The target was a peptidoglycan binding-like domain-containing protein from Micromonospora.

Target sequence: MRFGIALALSASMLFAGTPAVASPISVNALSTCNNWRSYNGADVPSYGTNVSCVLRRGNTGKGVFQLQVTMNVCYDYVLAIQGVYPLTADSQFGPSTEKAFRAVQRAVGVTDDGVYGPTTREAMLHQGSNGTGCKWV

Starting nanobody, numbered sequentially along the chain: EVQLVESGGGLVQPGGSLRLSCTASGMISSINAMGWYRQAPGNQRELAATINSRGRTYYADSVKGRFTISRDKNTVYLQMNSLKPEDTAVYYCHLQLQGEGGRPRTYWGQGTQVTVSS

Every verdict on binding rests on a predicted interface, so structures and outcomes alike were computed, not measured.

Within the binder, changing Gly101 to Asn did not alter predicted affinity. This CDR3 glycine only grazed target Gly131, and asparagine brushed Thr132 and Gly133 as well without gaining a real hold. Binder Gln44 lost a hydrogen bond to the target's Ile81 backbone, and the starting sequence remained the working design.

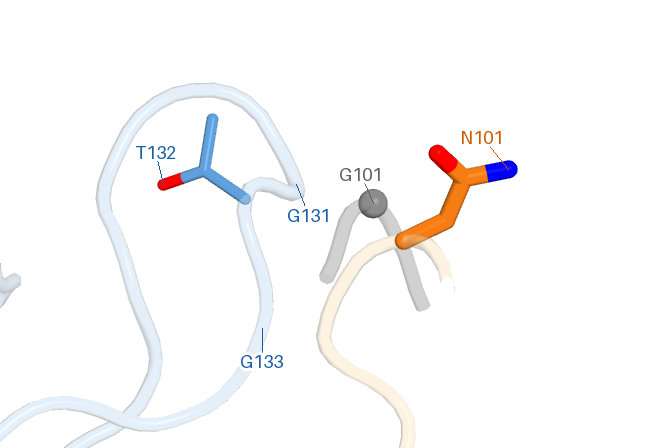
Binder Gly101 to Asn beside target Gly131, Thr132 and Gly133, with the old side chain gray, the new one orange and the target blue. In every panel, a dashed line is a polar contact in that particular model; the text goes by what most predictions agree on, which may be fewer bonds.

Relative to the working design, Thr106 to Ile made the modelled interaction much weaker. The CDR3 threonine had rested against target Tyr77, and with isoleucine no reliable complex emerged. An aromatic ring usually welcomes a hydrophobic neighbor, so the longer side chain may simply have lacked room.

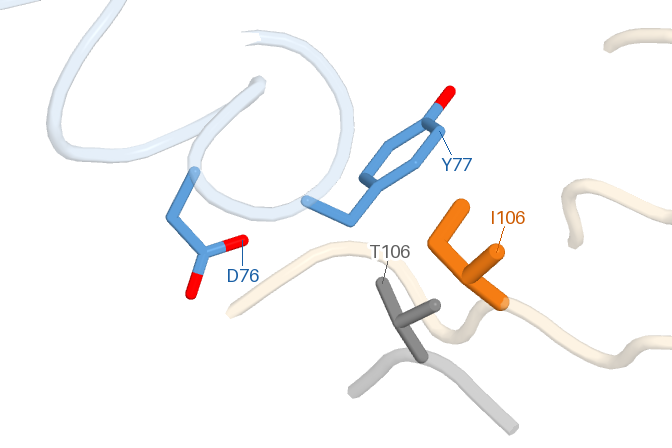
Binder Thr106 to Ile near target Asp76 and Tyr77.

In the predictions, Arg56 to Lys severely impaired recognition of the target. The CDR2 arginine had lain against target Ala123, whereas the lysine candidate could not be placed with confidence. Since the charge was preserved, arginine's reach or its flat guanidinium group probably mattered.

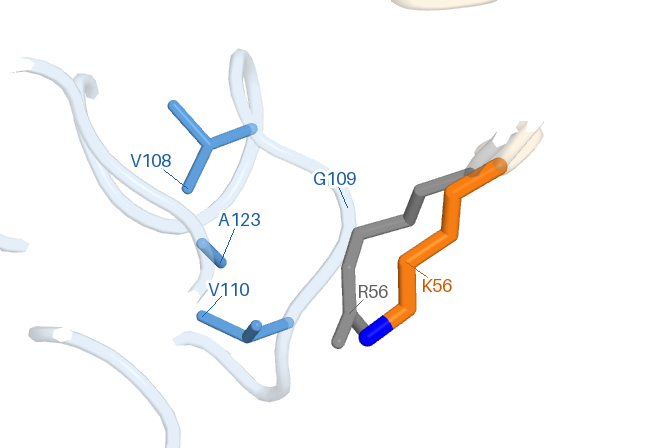
Binder Arg56 to Lys, overlaid on the earlier pose, near target Val108, Gly109, Val110 and Ala123.

With Pro104 to Trp, predicted binding got far worse. The CDR3 proline had nestled against target Cys74 and Cys134, and the candidate had no dependable binding mode. Trading a compact ring that restrains the backbone for a bulky indole may have both loosened the loop and crowded the site.

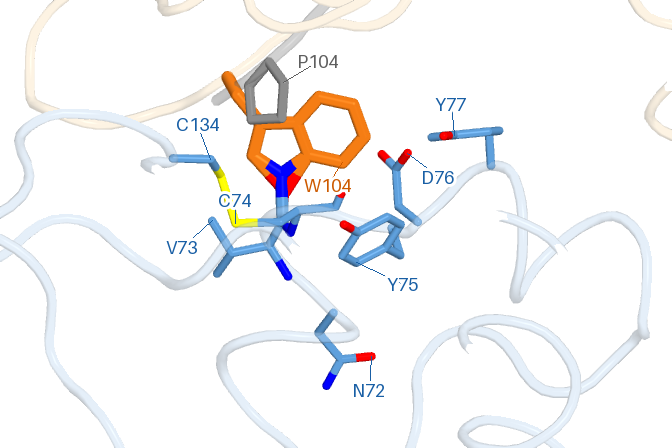
Binder Pro104 to Trp near target Cys74, Tyr77 and Cys134.

The Asn52 to Phe candidate was predicted to bind worse than the working design. Asn52, in CDR2, had leaned on target Trp136, but phenylalanine gave no trustworthy arrangement, let alone an aromatic stack. A small polar residue apparently suited this spot better.

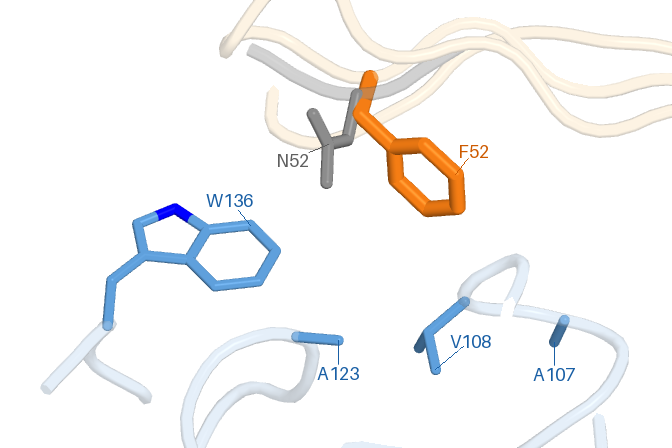
Binder Asn52 to Phe near target Ala107, Val108, Ala123 and Trp136.

Changing Arg54 to Asp sharply decreased predicted affinity. This CDR2 arginine had hydrogen-bonded to the backbone of target Glu122 while lying against Trp136, and without it the placement became uncertain. Aspartate is short, lacks arginine's donor groups and would bring negative charge near a glutamate, any of which could have hurt.

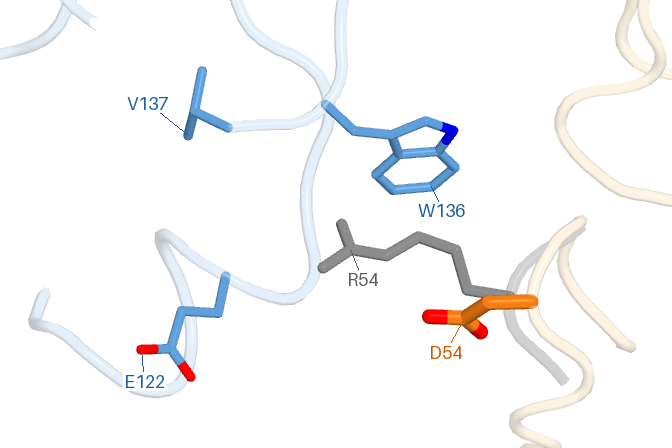
Binder Arg54 to Asp, overlaid on the earlier pose, near target Glu122, Trp136 and Val137.

Asn32 to Tyr made the modelled interaction stronger. In CDR1, tyrosine kept asparagine's contact with target Leu125 and added a hydrogen bond to the Cys134 backbone. Binder Thr50 and Gln96 settled against target Ala107 and Tyr77 respectively, while binder Ser53, Gln98 and Gly102 lost hydrogen bonds. A larger nonpolar surface against the leucine plausibly helped, and this candidate became the working design.

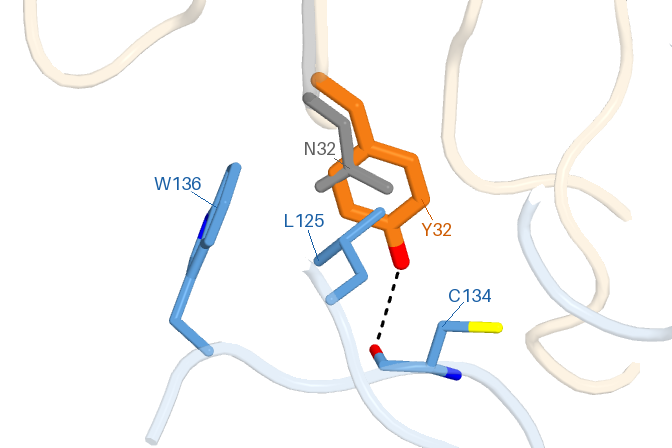
Binder Asn32 to Tyr near target Leu125, Cys134 and Trp136.

Thr106 to Val probably left recognition intact, according to the prediction. Valine met target Tyr77 as threonine had, although other contacts shifted, with binder Tyr32 exchanging its bond to target Cys134 for bonds to Tyr75 and the Ala123 backbone. Valine is nearly threonine's shape, so the hydroxyl looked dispensable. Isoleucine's poor showing, albeit before Tyr32 was present, suggested a size limit. The working design kept threonine.

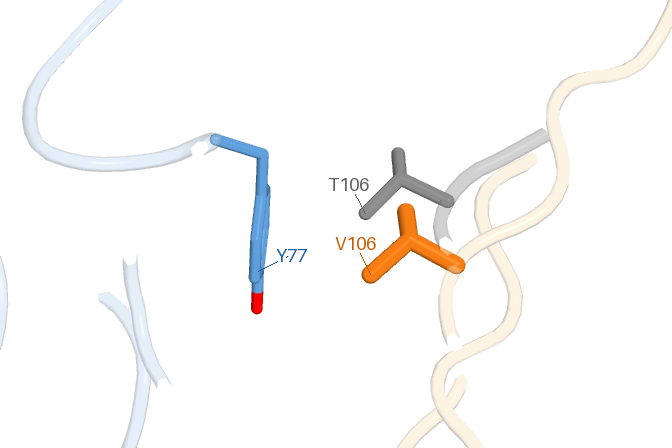
Binder Thr106 to Val beside target Tyr77.

With Arg103 to Lys, predicted binding stayed where it was. In the starting complex this CDR3 arginine had formed a salt bridge with target Asp76 and hydrogen bonds to Asn72 and Tyr85, but in the working design it merely skimmed Val73 and Gly133. Lysine skimmed only Gly133. There seemed to be little left to lose, and the mutation was not kept.

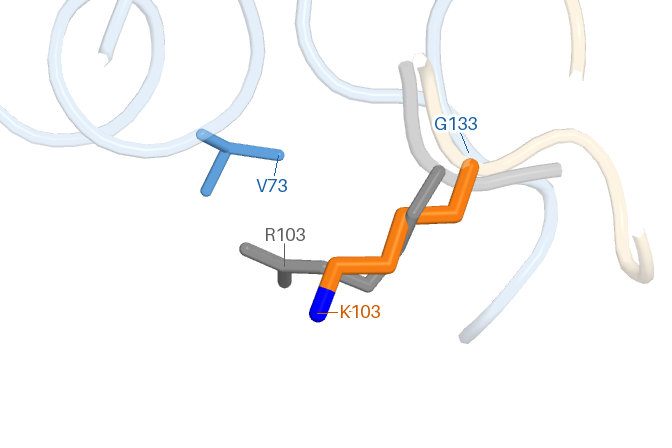
Binder Arg103 to Lys near target Val73 and Gly133.

The Tyr58 to Asp candidate was judged far worse in computed binding. The CDR2 tyrosine had covered target Arg106 and Gly109, and aspartate yielded no convincing complex. A carboxylate might seem a natural partner for arginine, but the broad ring was apparently worth more than a possible charge pair.

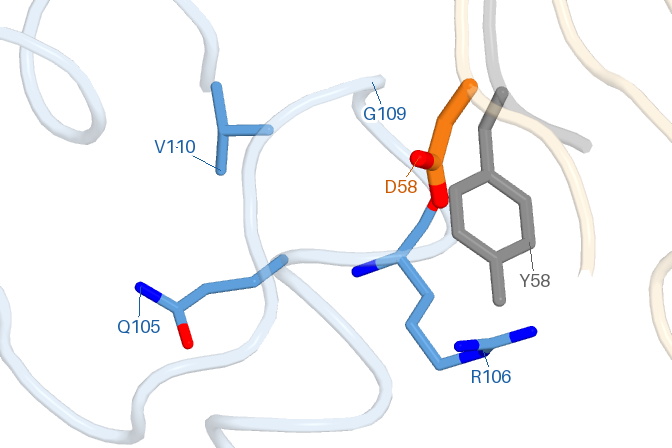
Binder Tyr58 to Asp near target Gln105, Arg106, Gly109 and Val110.

Changing Thr50 to Ile decreased predicted affinity. Both CDR2 side chains touched target Ala107, but with isoleucine binder Asn52 lost contact with target Trp136, while binder Gln96 gained a hydrogen bond to target Tyr77. Added bulk or the missing hydroxyl may have been responsible, though the contacts did not settle which.

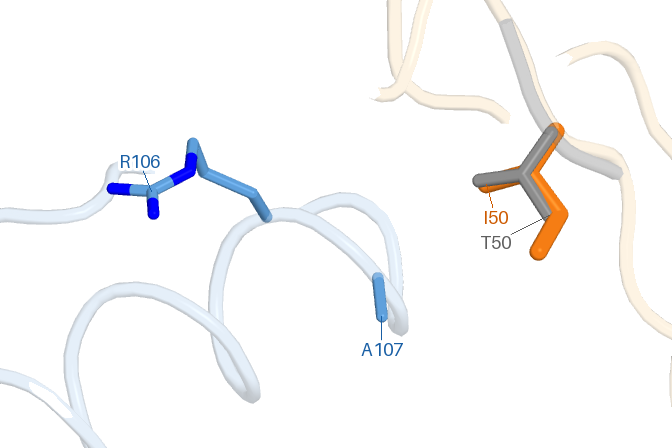
Binder Thr50 to Ile near target Arg106 and Ala107.

Arg54 to Asp, now tried alongside Tyr32, again made the modelled interaction much weaker. The arginine had still been holding the target's Glu122 backbone and Trp136, and the candidate again had no clear placement. The gain in CDR1 evidently could not compensate.

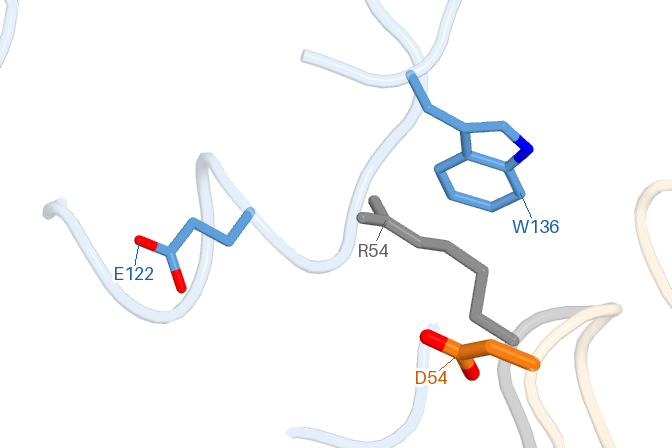
Binder Arg54 to Asp, overlaid on the pose of the Tyr32 design, near target Glu122 and Trp136.

Arg54 to Tyr was predicted to impair recognition severely. Tyrosine could in principle stack on target Trp136 and donate a hydrogen bond, yet no reliable complex formed in the model. Aspartate's negative charge was therefore unlikely to be the whole story. The site seemed to want a long cation able to lie on the indole while reaching the Glu122 backbone.

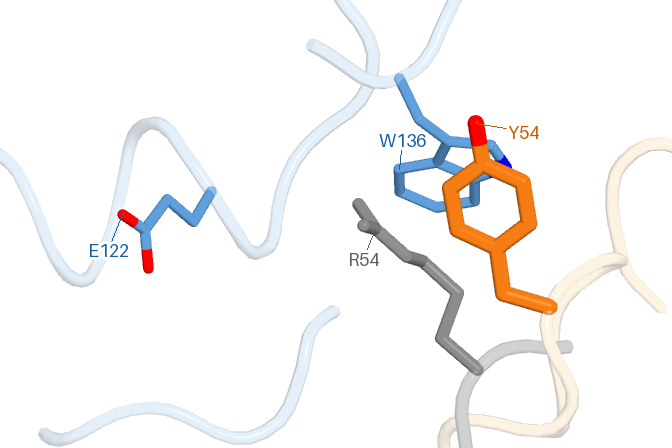
Binder Arg54 to Tyr near target Glu122 and Trp136.

With Tyr32 to Leu, predicted binding held about level. Leucine kept the contact with target Leu125 but lost the hydrogen bond to Cys134. Elsewhere, binder Gln44 and Ser53 gained hydrogen bonds, while binder Tyr37, Thr50 and Arg56 lost packing. This suggested that hydrophobic cover of Leu125 mattered more than tyrosine's hydrogen bond. The working design retained Tyr32.

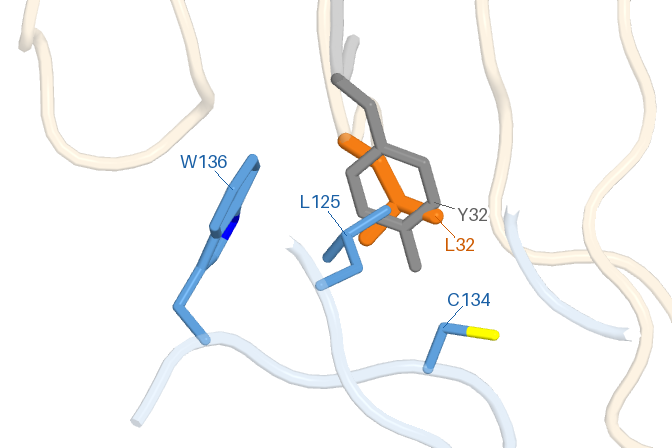
Binder Tyr32 to Leu near target Leu125, Cys134 and Trp136.

The Ala33 to Ile candidate was predicted to bind far better than the working design. The CDR1 alanine had made no consistent contact, whereas isoleucine reached target Ala107, presumably filling a gap beside that helix. Binder Thr50 and Asn52 gained hydrogen bonds to the backbones of target Arg106 and Val108 respectively. Binder Tyr32 gave up its bond to target Cys134 and took over from Asn52 against Trp136, and binder Arg56 left target Ala123. The gain probably reflected this resettling as well as the new contact, and Ile33 joined the working design.

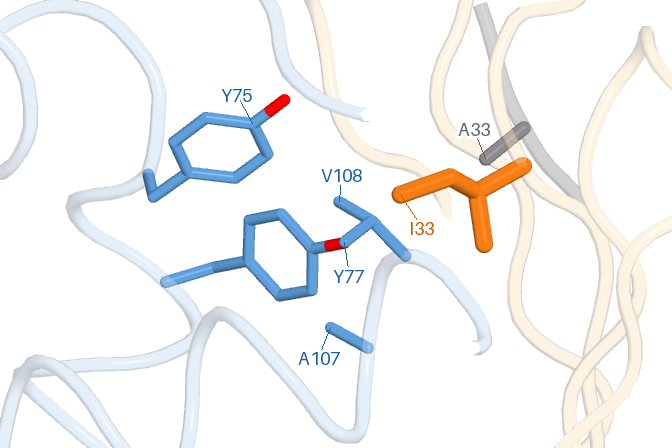
Binder Ala33 to Ile near target Tyr75, Tyr77, Ala107 and Val108.

Changing Thr50 to Ser did not appreciably alter predicted affinity. Serine preserved threonine's hydrogen bonds to the backbones of target Arg106 and Ala107, losing only the packing against Ala107. The methyl group thus seemed expendable. Taken with the earlier isoleucine result, this pointed to a small hydroxyl-bearing residue here, and threonine stayed.

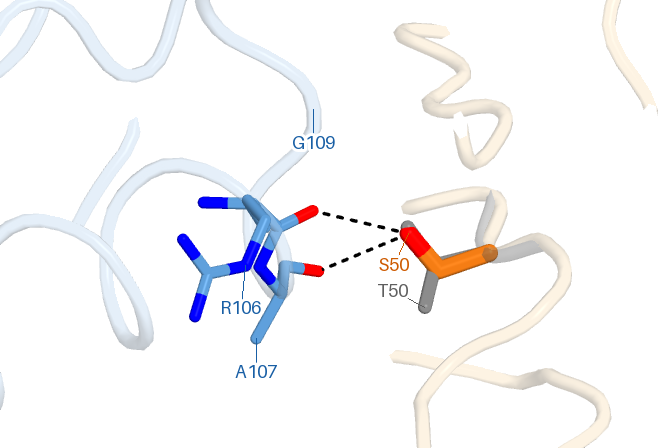
Binder Thr50 to Ser near target Arg106, Ala107 and Gly109.

Relative to the working design, Tyr32 to Pro made the modelled interaction weaker. Proline still touched target Leu125 and Trp136, but binder Ile33 came away from target Ala107, and binder Gly102 and Pro104 lost their hold on target Cys134. New contacts from binder Gln96 and Gln98 did not make up the difference. Proline's constrained backbone may have reshaped CDR1 and displaced its neighbor, and the mutation was dropped.

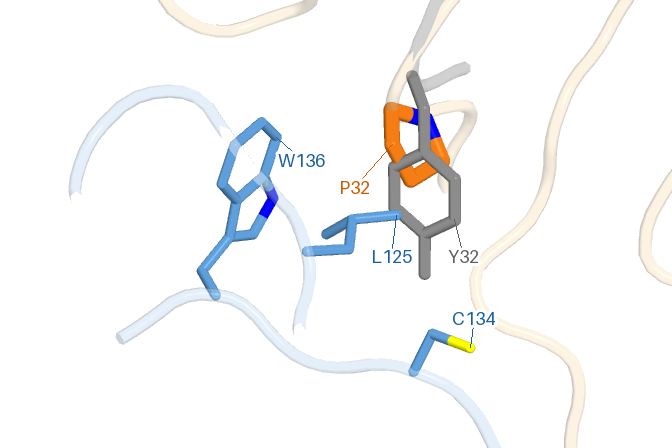
Binder Tyr32 to Pro near target Leu125, Cys134 and Trp136.

The best design overall carried Asn32 to Tyr and Ala33 to Ile. It was predicted to bind far better than the starting nanobody, with a confidently modelled interface.

Final sequence: EVQLVESGGGLVQPGGSLRLSCTASGMISSIYIMGWYRQAPGNQRELAATINSRGRTYYADSVKGRFTISRDKNTVYLQMNSLKPEDTAVYYCHLQLQGEGGRPRTYWGQGTQVTVSS

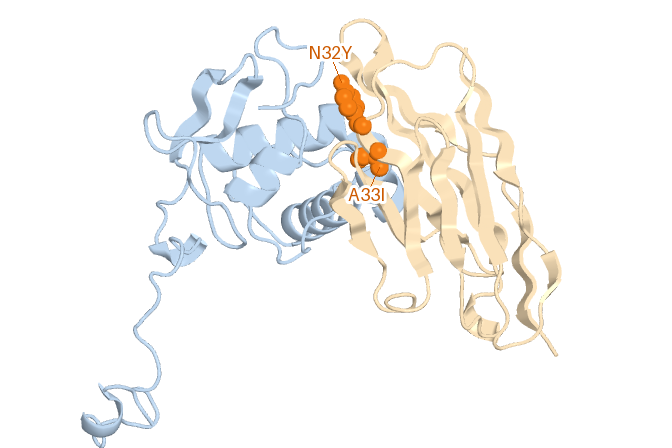
The final complex, with the target pale blue, the binder pale orange and the mutated side chains Tyr32 and Ile33 as orange spheres.

For this target, the predictions favored hydrophobic bulk in CDR1: isoleucine at binder position 33 against target Ala107, and tyrosine at 32 over target Leu125 and Trp136. Leucine served comparably at 32, though it was tried only before Ile33 was added. In CDR2 they favored threonine or serine at 50 and asparagine at 52, bonding to the target backbone from Arg106 to Val108. They also favored Arg54 at target Glu122 and Trp136, Arg56 beside target Gly109 and Val110, and Tyr58 over target Arg106.

In CDR3 the models preferred compact side chains, with Pro104 against target Cys134 and threonine or valine at 106 against target Tyr77, while binder positions 101 and 103 tolerated the changes tried. Binder His94 and Gln96 also met target Tyr77, and framework Tyr37, Leu47 and Trp108 met target Ile81 or Arg106, but none of these was varied. The predictions argued against added bulk at binder positions 50, 52, 104 and 106, proline at 32, aspartate at 58, and giving up the arginine at 54 or 56, even for lysine in the case of 56.